The target was PTS family porter, enzyme I, from Actinomycetes, possibly just one domain of it: MVVRAPFAARVLPLSGVPDPVFASGVVGPGLALEPSSQARCLTVHSPINGVVTKLKPHAAIVTSTGGASILVHLGIDTVNLRGKGFAALVDEGEIVAAGDPLIHWDLMPARAARLCVYVPLIVISGHETALLHGPDDLPARCTVLDPLFEVAALQ

The starting binder was an 80-residue minibinder: RLEDRFVLRYFYNPDVLRIFFVDRRTGELYEREVDWSGLDASQKIRAFFGVFLELRERFGPEAYPEISRAFRRFYLERIL

Computed backbone of the complex, before any changes:
């Protein structure tokens, strides 16, 4: 299964996230996305086909029919914003395709609070991941639906 | 019959985190109580992450799967 970019961003390894929990990989494998420094708002799109199994203002989990679950976490410590700047565009339990809009994000509340706006994109189901690129070969940038990495099929 | 060598259990409420960890092969026991009253969600996550790092250092790589599984569950509960 291919995990695709949820918005236009700079791509970086999880080790570049200023959150030691995400950076350590203990939550799961993946990468991080940085919105443009000039972005005031963006639409977050589903990275896979599946069901929205968890939806919070600042985060979504989409689970494929194969059981792989992908976390899209908008910013760092953004749970502390208590929903400020976030608007859900779907409901929890809704079926989505890759590229379907999930969340509208106004980044200004996070920036005003001096929070990091990096977005971890994580496999949280324990599935094996296959890099589309080596650790040193990550694309510098992506746009919506660009392939980022693969998740192994369940057997 | 399979037996887990390492067992981590944790319990929490708004004021307190309690952690119990045992190496069932050696009988080594770790118990910790953390007063986290007044901490926000991010501060509570960081408090538990400090215990996670201490456990990893003390019990070594063979314990990492159990420690990581428990902390991952806790972390996802707190950020979602």
């Amino acid at each position: 299964m291919v995990v695709r970019a949820p918005f236009a961003a700079r791509v970086l390894p999880l080790s570049g996230v200023p959150d030691p929990v995400f950076a350590s990989g203990v939550v799961g494998p993946g990468l991080a996305l940085e919105p443009s420094s000039q972005a005031r708002c963006l639409t977050v799109h589903s990275p896979i086909n599946g069901v929205v199994t968890k939806l919070k203002p600042h985060a979504a989990i989409v689970t494929s029919t194969g059981g792989a679950s992908i976390l899209v976490h908008l910013g760092i410590d953004t749970v502390n914003l208590r929903g400020k700047g976030f608007a859900a565009l779907v409901d929890e339990g809704e079926i989505v395709a890759a590229g379907d809009p999930l969340i509208h994000w106004d980044l200004m509340p996070a920036r005003a609070a001096r929070l990091c706006v990096y977005v971890p994109l994580i496999v949280i189901s324990g599935h094996e991941t296959a890099l589309l690129h080596g650790p040193d070969d990550l694309p510098a940038r992506c746009t919506v639906l660009d392939p980022l990495f693969e998740v192994a099929a369940l057997q | 019959r399979l037996e887990d060598r390492f067992v981590l259990r944790y319990f929490y409420n708004p004021d307190v985190l309690r952690i119990f960890f045992v190496d069932r092969r050696t009988g080594e026991l770790y118990e910790r109580e953390v007063d986290w009253s007044g901490l926000d969600a991010s501060q509570k996550i960081r408090a538990f992450f400090g215990v996670f790092l201490e456990l990893r250092e003390r019990f070594g790589p063979e314990a990492y799967p159990e420690i990581s599984r428990a902390f991952r569950r806790f972390y996802l509960e707190r950020i979602l």

No experiment was done: the structures and every change in binding were computed.

Let's begin with the site. The target offered a hydrophobic patch of Pro20, Val21, Phe22, Val26 and Val27, with polar Asp19, Asp77 and Asn80 nearby, and a neighboring surface around Lys54, Lys56, His58 and His73. The binder's first helix brought Ser42 and Arg46 to the polar residues and Phe49 and Phe52 to the patch. Its second helix added Phe71, Arg72, Tyr75 and Leu76, and its tail, Ile79 and Leu80, reached the lysines and histidines. Each design mutated the baseline, the best binder up to that point.

Design 1 introduced Ala41→Pro/Ile45→Val/Phe49→Tyr, and predicted binding was stronger. In the first helix, Pro41 settled against the target's Val79, which alanine had only grazed. Val45 still just brushed target Val21, and Tyr49 kept its ring against target Pro20 and Val21. Proline suits the start of a helix and may have improved the fit, but the mutations were not tested separately. This became the baseline.

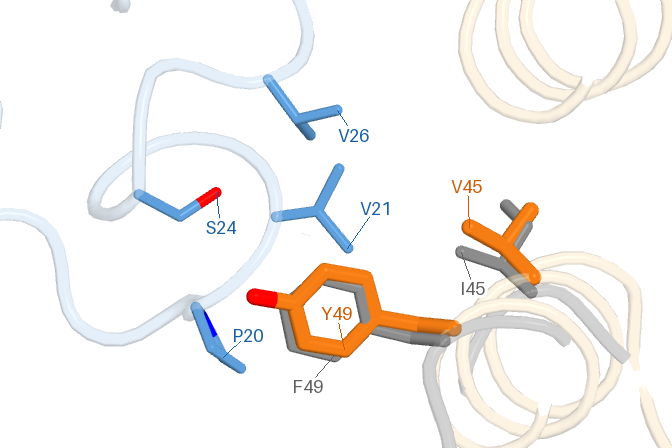
Phe49→Tyr and Ile45→Val near target Pro20, Val21, Ser24 and Val26, with old side chains gray, new ones orange and target residues blue. The close-ups each come from a single predicted structure, whose polar contacts are dashed; the text follows the consensus of the predictions, so the two can differ.

Design 2, Tyr49→Trp/Arg72→Ser/Tyr75→Phe/Leu76→Phe, was strongly disfavored by the calculation. The binder could no longer be placed reliably, so I have only the old contacts to reason from. All four residues had touched the target's hydrophobic patch or its Ile124, and the larger rings at 49 and 76 may have crowded that surface.

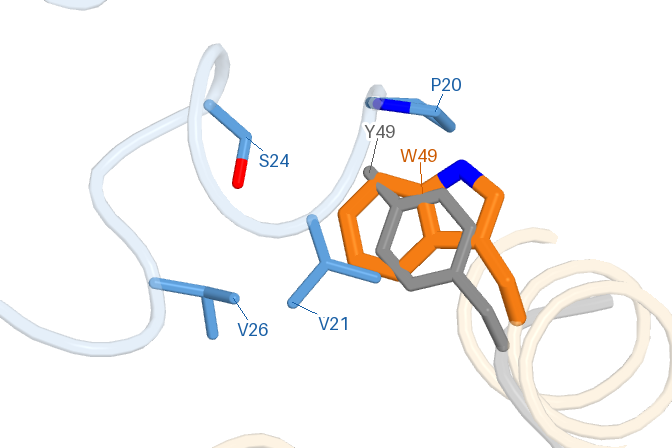
Tyr49→Trp beside target Pro20, Val21, Ser24 and Val26.

With Pro41→Trp/Ser42→Phe/Phe52→Val/Phe71→Tyr in design 3, the predicted effect was sharply negative, and the docking was uncertain. Ser42 had hydrogen-bonded to the target's Asp77 and Asn80, which a phenylalanine side chain cannot do. Valine at 52 would also offer less surface to target Val26.

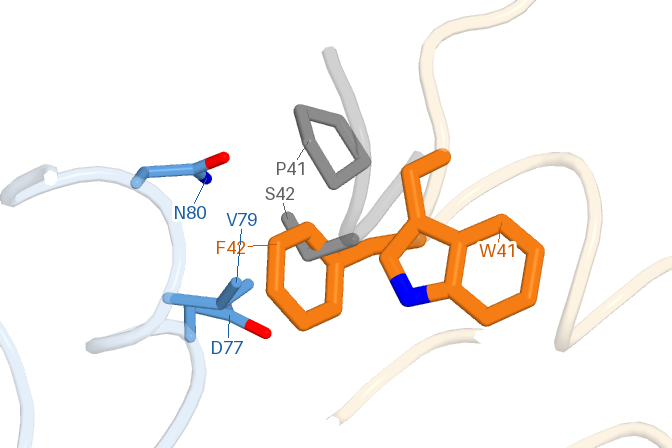
Ser42→Phe and Pro41→Trp by target Asp77, Val79 and Asn80.

Design 4 carried Tyr49→Phe/Phe71→Val and was computed to be unfavorable, with no dependable binding mode. The starting binder had docked with Phe49, so my suspicion fell on position 71, where valine probably could not replace a ring spanning the target's Val21 and Val26.

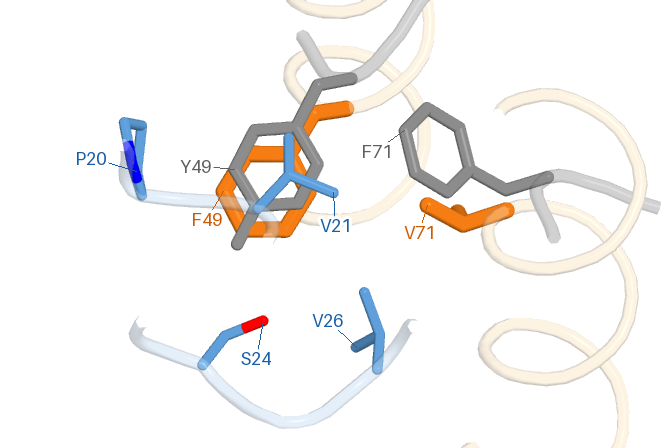
Tyr49→Phe and Phe71→Val with target Pro20, Val21, Ser24 and Val26.

For design 5, Asp40→His/Ser42→Asn/Arg78→Ile/Leu80→Ile, predicted binding was much weaker, and the binder's position was unresolved. Arg78 had made no lasting contact. But Asp40 and Ser42 had both met the target's Asn80, and Leu80 had nestled among target Lys54, Lys56 and Ile61, so both ends of the interface may have been disturbed.

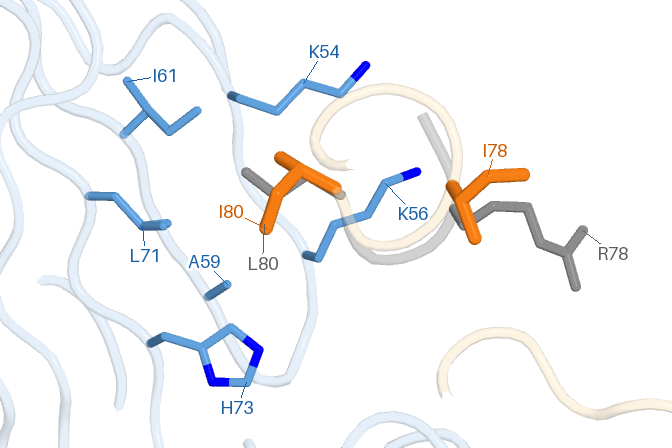
Leu80→Ile and Arg78→Ile near target Lys54, Lys56, Ile61 and His73.

Design 6, Tyr49→Leu/Arg72→Gln/Tyr75→Met/Ile79→Asp, was computed to be highly unfavorable and gave no trustworthy complex. It removed two rings from the hydrophobic patch and put a charge where Ile79 had touched the target's His58 and Val79. Either could have been costly.

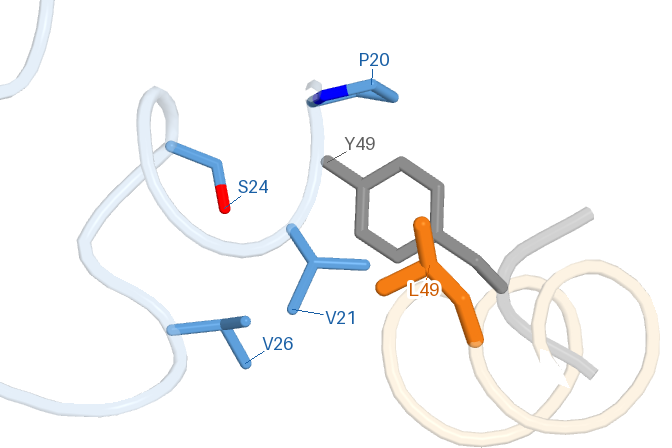
Tyr49→Leu beside target Pro20, Val21, Ser24 and Val26.

In design 7, Arg72→Phe/Leu80→Ala left predicted binding about the same. Phe72 lay against the target's Ile124, Ser125 and Gly126, whereas arginine had lain on Val27. Ala80 gave up leucine's pocket and touched target Val79, while binder Arg78 and Ile79 took over contacts with target Lys56 and Lys54. The tail apparently could rearrange to compensate. The baseline stayed.

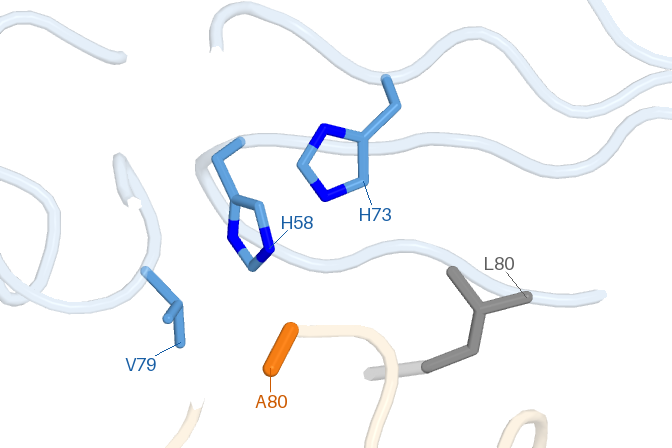
Leu80→Ala near target His58, His73 and Val79, with the old binder laid onto the new pose.

Design 8 combined Asp40→His/Tyr75→Leu/Ile79→Met, and the calculation disfavored it heavily, finding no clear placement. Tyr75 had covered the target's Val21, Phe22 and Val27, and leucine, though hydrophobic, lacks that broad face. The mutations at 40 and 79 also altered contact residues and could share the blame.

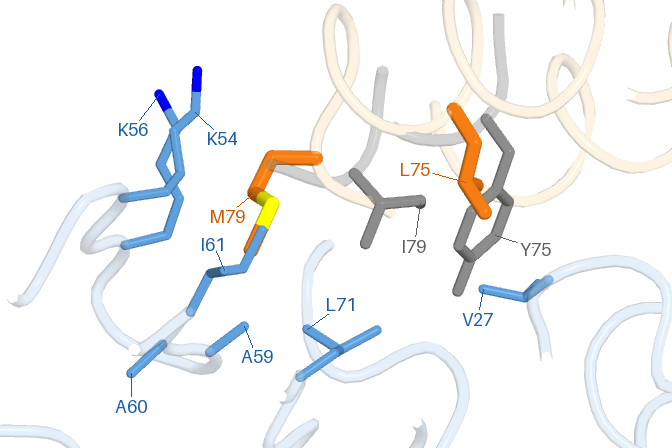
Ile79→Met and Tyr75→Leu near target Val27, Lys54, Lys56 and Ile61.

Design 9 made Arg46→His/Tyr75→Asn, with a large negative predicted effect and no reliable pose. Arg46 had formed salt bridges with the target's Asp19 and Asp77; histidine is shorter and mostly uncharged. Asparagine, meanwhile, is small and polar, likely a poor partner for the patch beneath position 75.

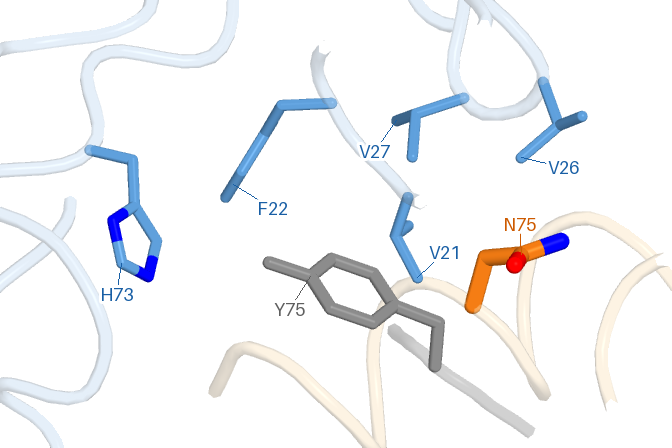
Tyr75→Asn by target Val21, Phe22, Val27 and His73.

Design 10, Phe20→Thr/Val22→Leu/Glu28→Asp/Phe52→Tyr, was favored by the calculation. The first three mutations sat in the binder's strands, with no sustained target contact before or after. Tyr52 rested on the target's Val26 just as phenylalanine had, and binder Ile79 lost touch with target Val79. These contacts did not explain the gain. All four mutations were carried forward.

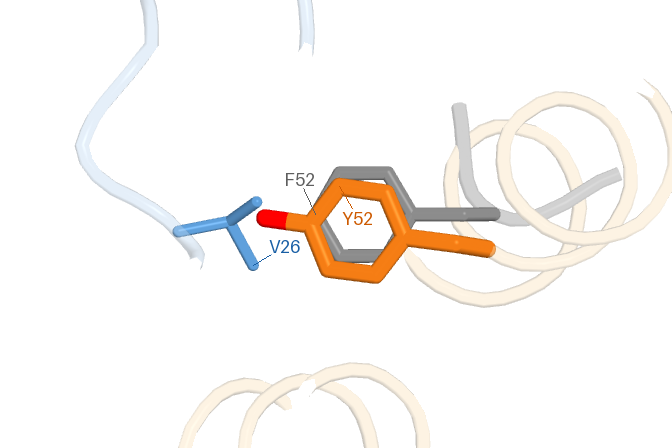
Phe52→Tyr next to target Val26.

Design 11 brought Glu66→Val/Arg72→Gln/Tyr75→Phe/Leu80→Met, and the predicted effect was positive. Gln72 preserved a hydrogen bond that arginine made in the baseline to the backbone of target Val26. Phe75 lost a hydrogen bond to target His73 but still covered Val21, Phe22 and Val27, suggesting that the ring mattered more than the hydroxyl. Met80 left the target's lysines and bonded through its backbone to His73, while Val66 stayed off the interface.

This became the baseline. Notice that Phe75 and Gln72 had appeared in designs 2 and 6, respectively: a poor combination need not condemn each of its members.

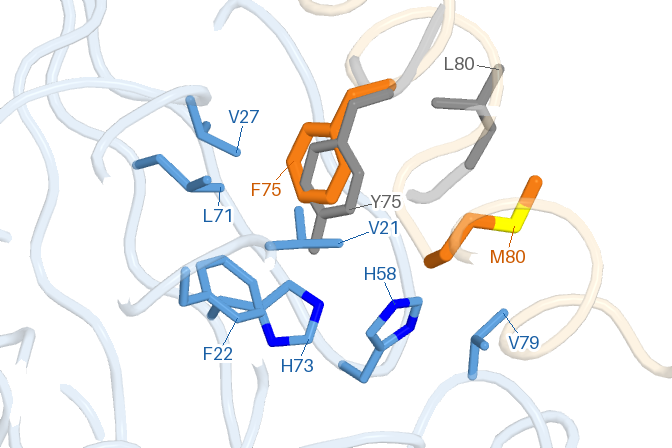
Tyr75→Phe and Leu80→Met with target Val21, Phe22, Val27 and His73.

After Asp40→Val/Ser42→Glu/Phe75→Gln/Leu76→Tyr in design 12, predicted binding was far weaker and the complex ill-defined. Valine could not replace the hydrogen bond from Asp40's side of the interface to target Asn80, and Glu42 would bring a negative charge beside target Asp77. Polar Gln75 also took a ring off the patch, leaving several plausible causes.

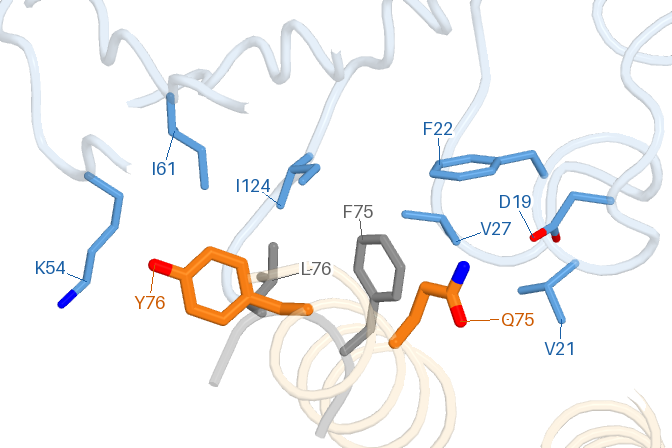
Phe75→Gln and Leu76→Tyr near target Val21, Phe22, Val27 and Ile124.

Design 13, Arg46→His/Phe71→Tyr/Phe75→Pro, was computed to be very unfavorable, with no convincing docking. Beyond removing the arginine that paired with the target's aspartates, it placed proline within the second helix, probably distorting the segment that faced target Val21, Val26 and Val27.

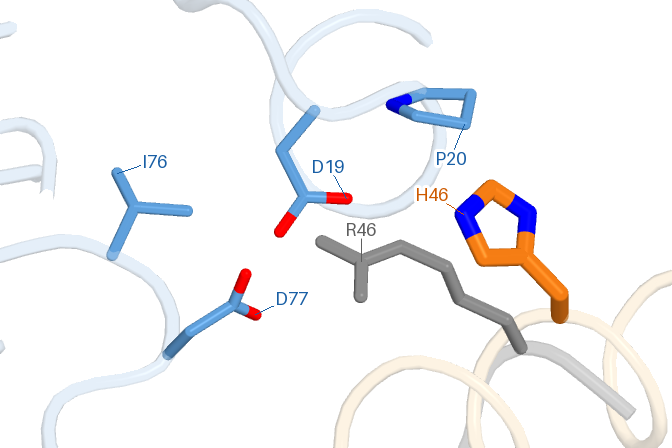
Arg46→His near target Asp19 and Asp77, with the variant laid onto the earlier design's pose.

Design 14 paired Tyr49→Ala/Phe75→Trp and was strongly disfavored by the calculation; its placement was doubtful. In the baseline, Tyr49 touched the target's Pro20, Val21 and Val26 and hydrogen-bonded to Ser24. Alanine would leave most of that uncovered, and tryptophan may have been too large at 75.

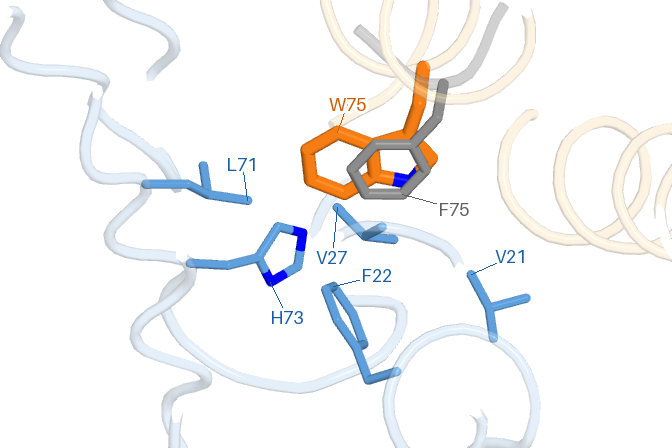
Phe75→Trp by target Val21, Phe22, Val27 and His73.

For design 15, Val45→Leu/Arg46→Tyr/Glu77→Asn/Met80→Phe, the predicted effect was essentially neutral. Tyr46 replaced the salt bridges with hydrogen bonds to the same target aspartates, 19 and 77, and both it and Leu45 leaned on target Val21. Binder Tyr49 lost contact with target Val26, while positions 77 and 80 kept their contacts. So a positive charge at 46 seemed dispensable here, given a donor long enough to reach. The baseline was retained.

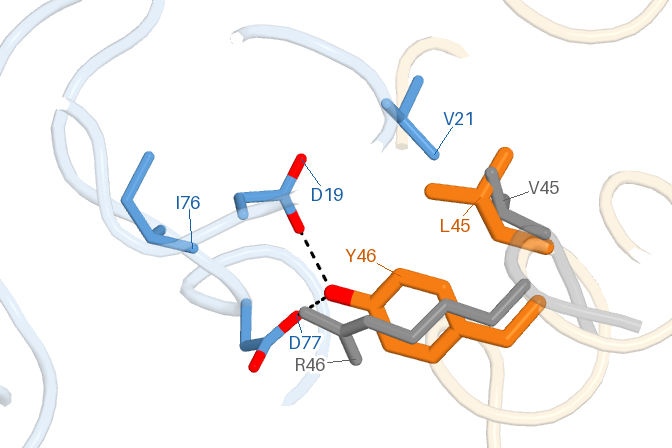
Arg46→Tyr and Val45→Leu with target Asp19, Val21 and Asp77.

Design 16 tried Ser42→Ala/Tyr49→Lys/Leu76→Phe/Glu77→Arg, and predicted binding was much weaker, without a credible pose. Alanine lacked the hydroxyl that had reached the target's Asp77 and Asn80, and lysine replaced a ring on the hydrophobic patch with a charged chain. Both seemed likely liabilities, though neither was isolated.

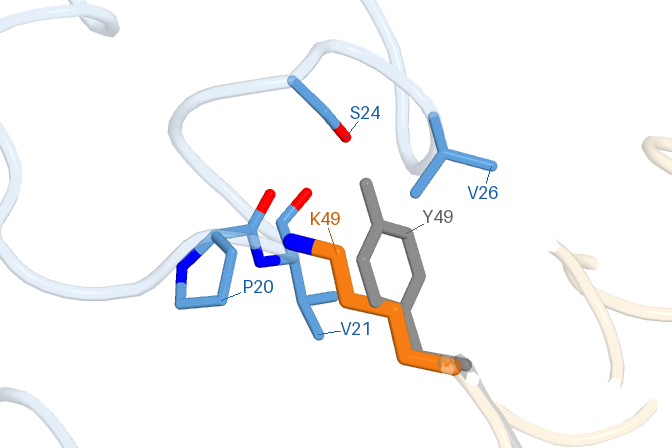
Tyr49→Lys near target Pro20, Val21, Ser24 and Val26, with the variant laid onto the earlier design's pose.

Design 17, Asp40→Ser/Phe71→Leu/Phe75→Tyr/Glu77→Lys, had a strongly negative predicted effect. This time there were new contacts to inspect. Ser40 no longer engaged target Asn80, Lys77 stayed clear of the target, and both Leu71 and Tyr75 lost target Val21. Binder Pro41 also left target Val79, and Gln72 shifted from target Val26 to Val27. Since tyrosine had served at 75 in earlier baselines, the smaller residues at 71 and 40 were likelier causes.

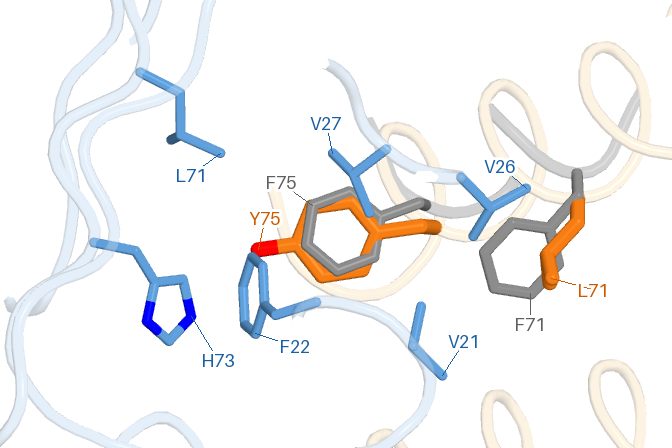
Phe75→Tyr and Phe71→Leu with target Val21, Phe22, Val26 and Val27.

Design 18 introduced Ser68→Gln/Met80→Phe and was computed to be favorable. Serine at 68 had made no persistent contact, but the longer glutamine hydrogen-bonded to the backbone of target Val26, and binder Gln72 added a bond to the backbone of Val27. Phe80 lost the backbone bond to target His73 and only skimmed His58. The new glutamine bonds were the more plausible source of the gain, although the two mutations came together. Both were kept.

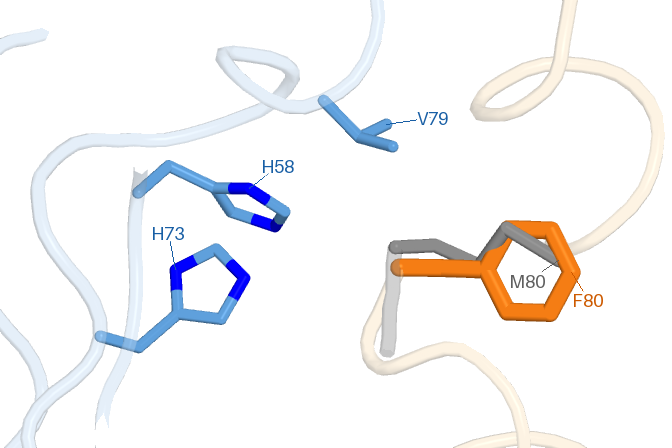
Met80→Phe near target His58, His73 and Val79.

That made design 18 the best overall, combining the mutations of designs 1, 10, 11 and 18, with a confidently modelled interface and predicted binding far stronger than at the start: RLEDRFVLRYFYNPDVLRITFLDRRTGDLYEREVDWSGLDPSQKVRAFYGVYLELRERFGPEAYPVIQRAFQRFFLERIF

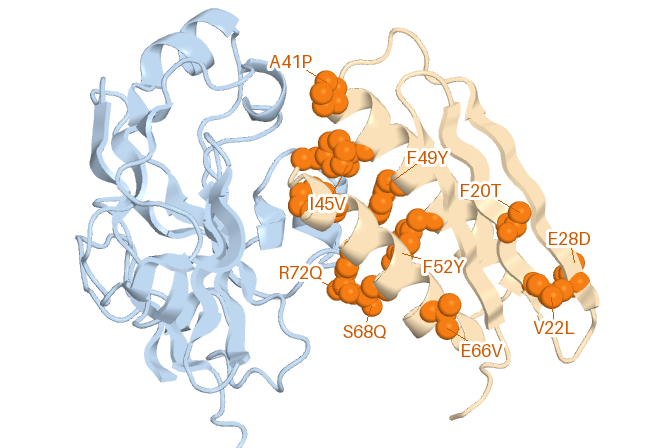
The whole final complex, with the target pale blue, the binder pale orange and side chains that differ from the start as orange spheres.

So what did this target want? The predictions favored aromatic cover for its hydrophobic patch, above all Val21 and Val26, supplied by binder Tyr49, Tyr52, Phe71 and Phe75. They favored hydrogen-bond donors, Gln68 and Gln72, facing the target's Val26 and Val27 backbone, with Leu76 against target Ile124. At the polar edge, they favored binder Asp40 and a small Ser42 by target Asn80 and Asp77, Pro41 against target Val79, and a long donor at 46, arginine or comparably tyrosine, reaching target Asp19 and Asp77. The binder's last residue was more forgiving.

The calculations disfavored designs with nonaromatic residues at binder positions 49, 71 or 75, tryptophan at 49 or 75, histidine at 46, or any tested replacement of Asp40, Ser42 or Leu76. Because mutations always came in groups, these were patterns across designs, and no single residue was shown to be essential.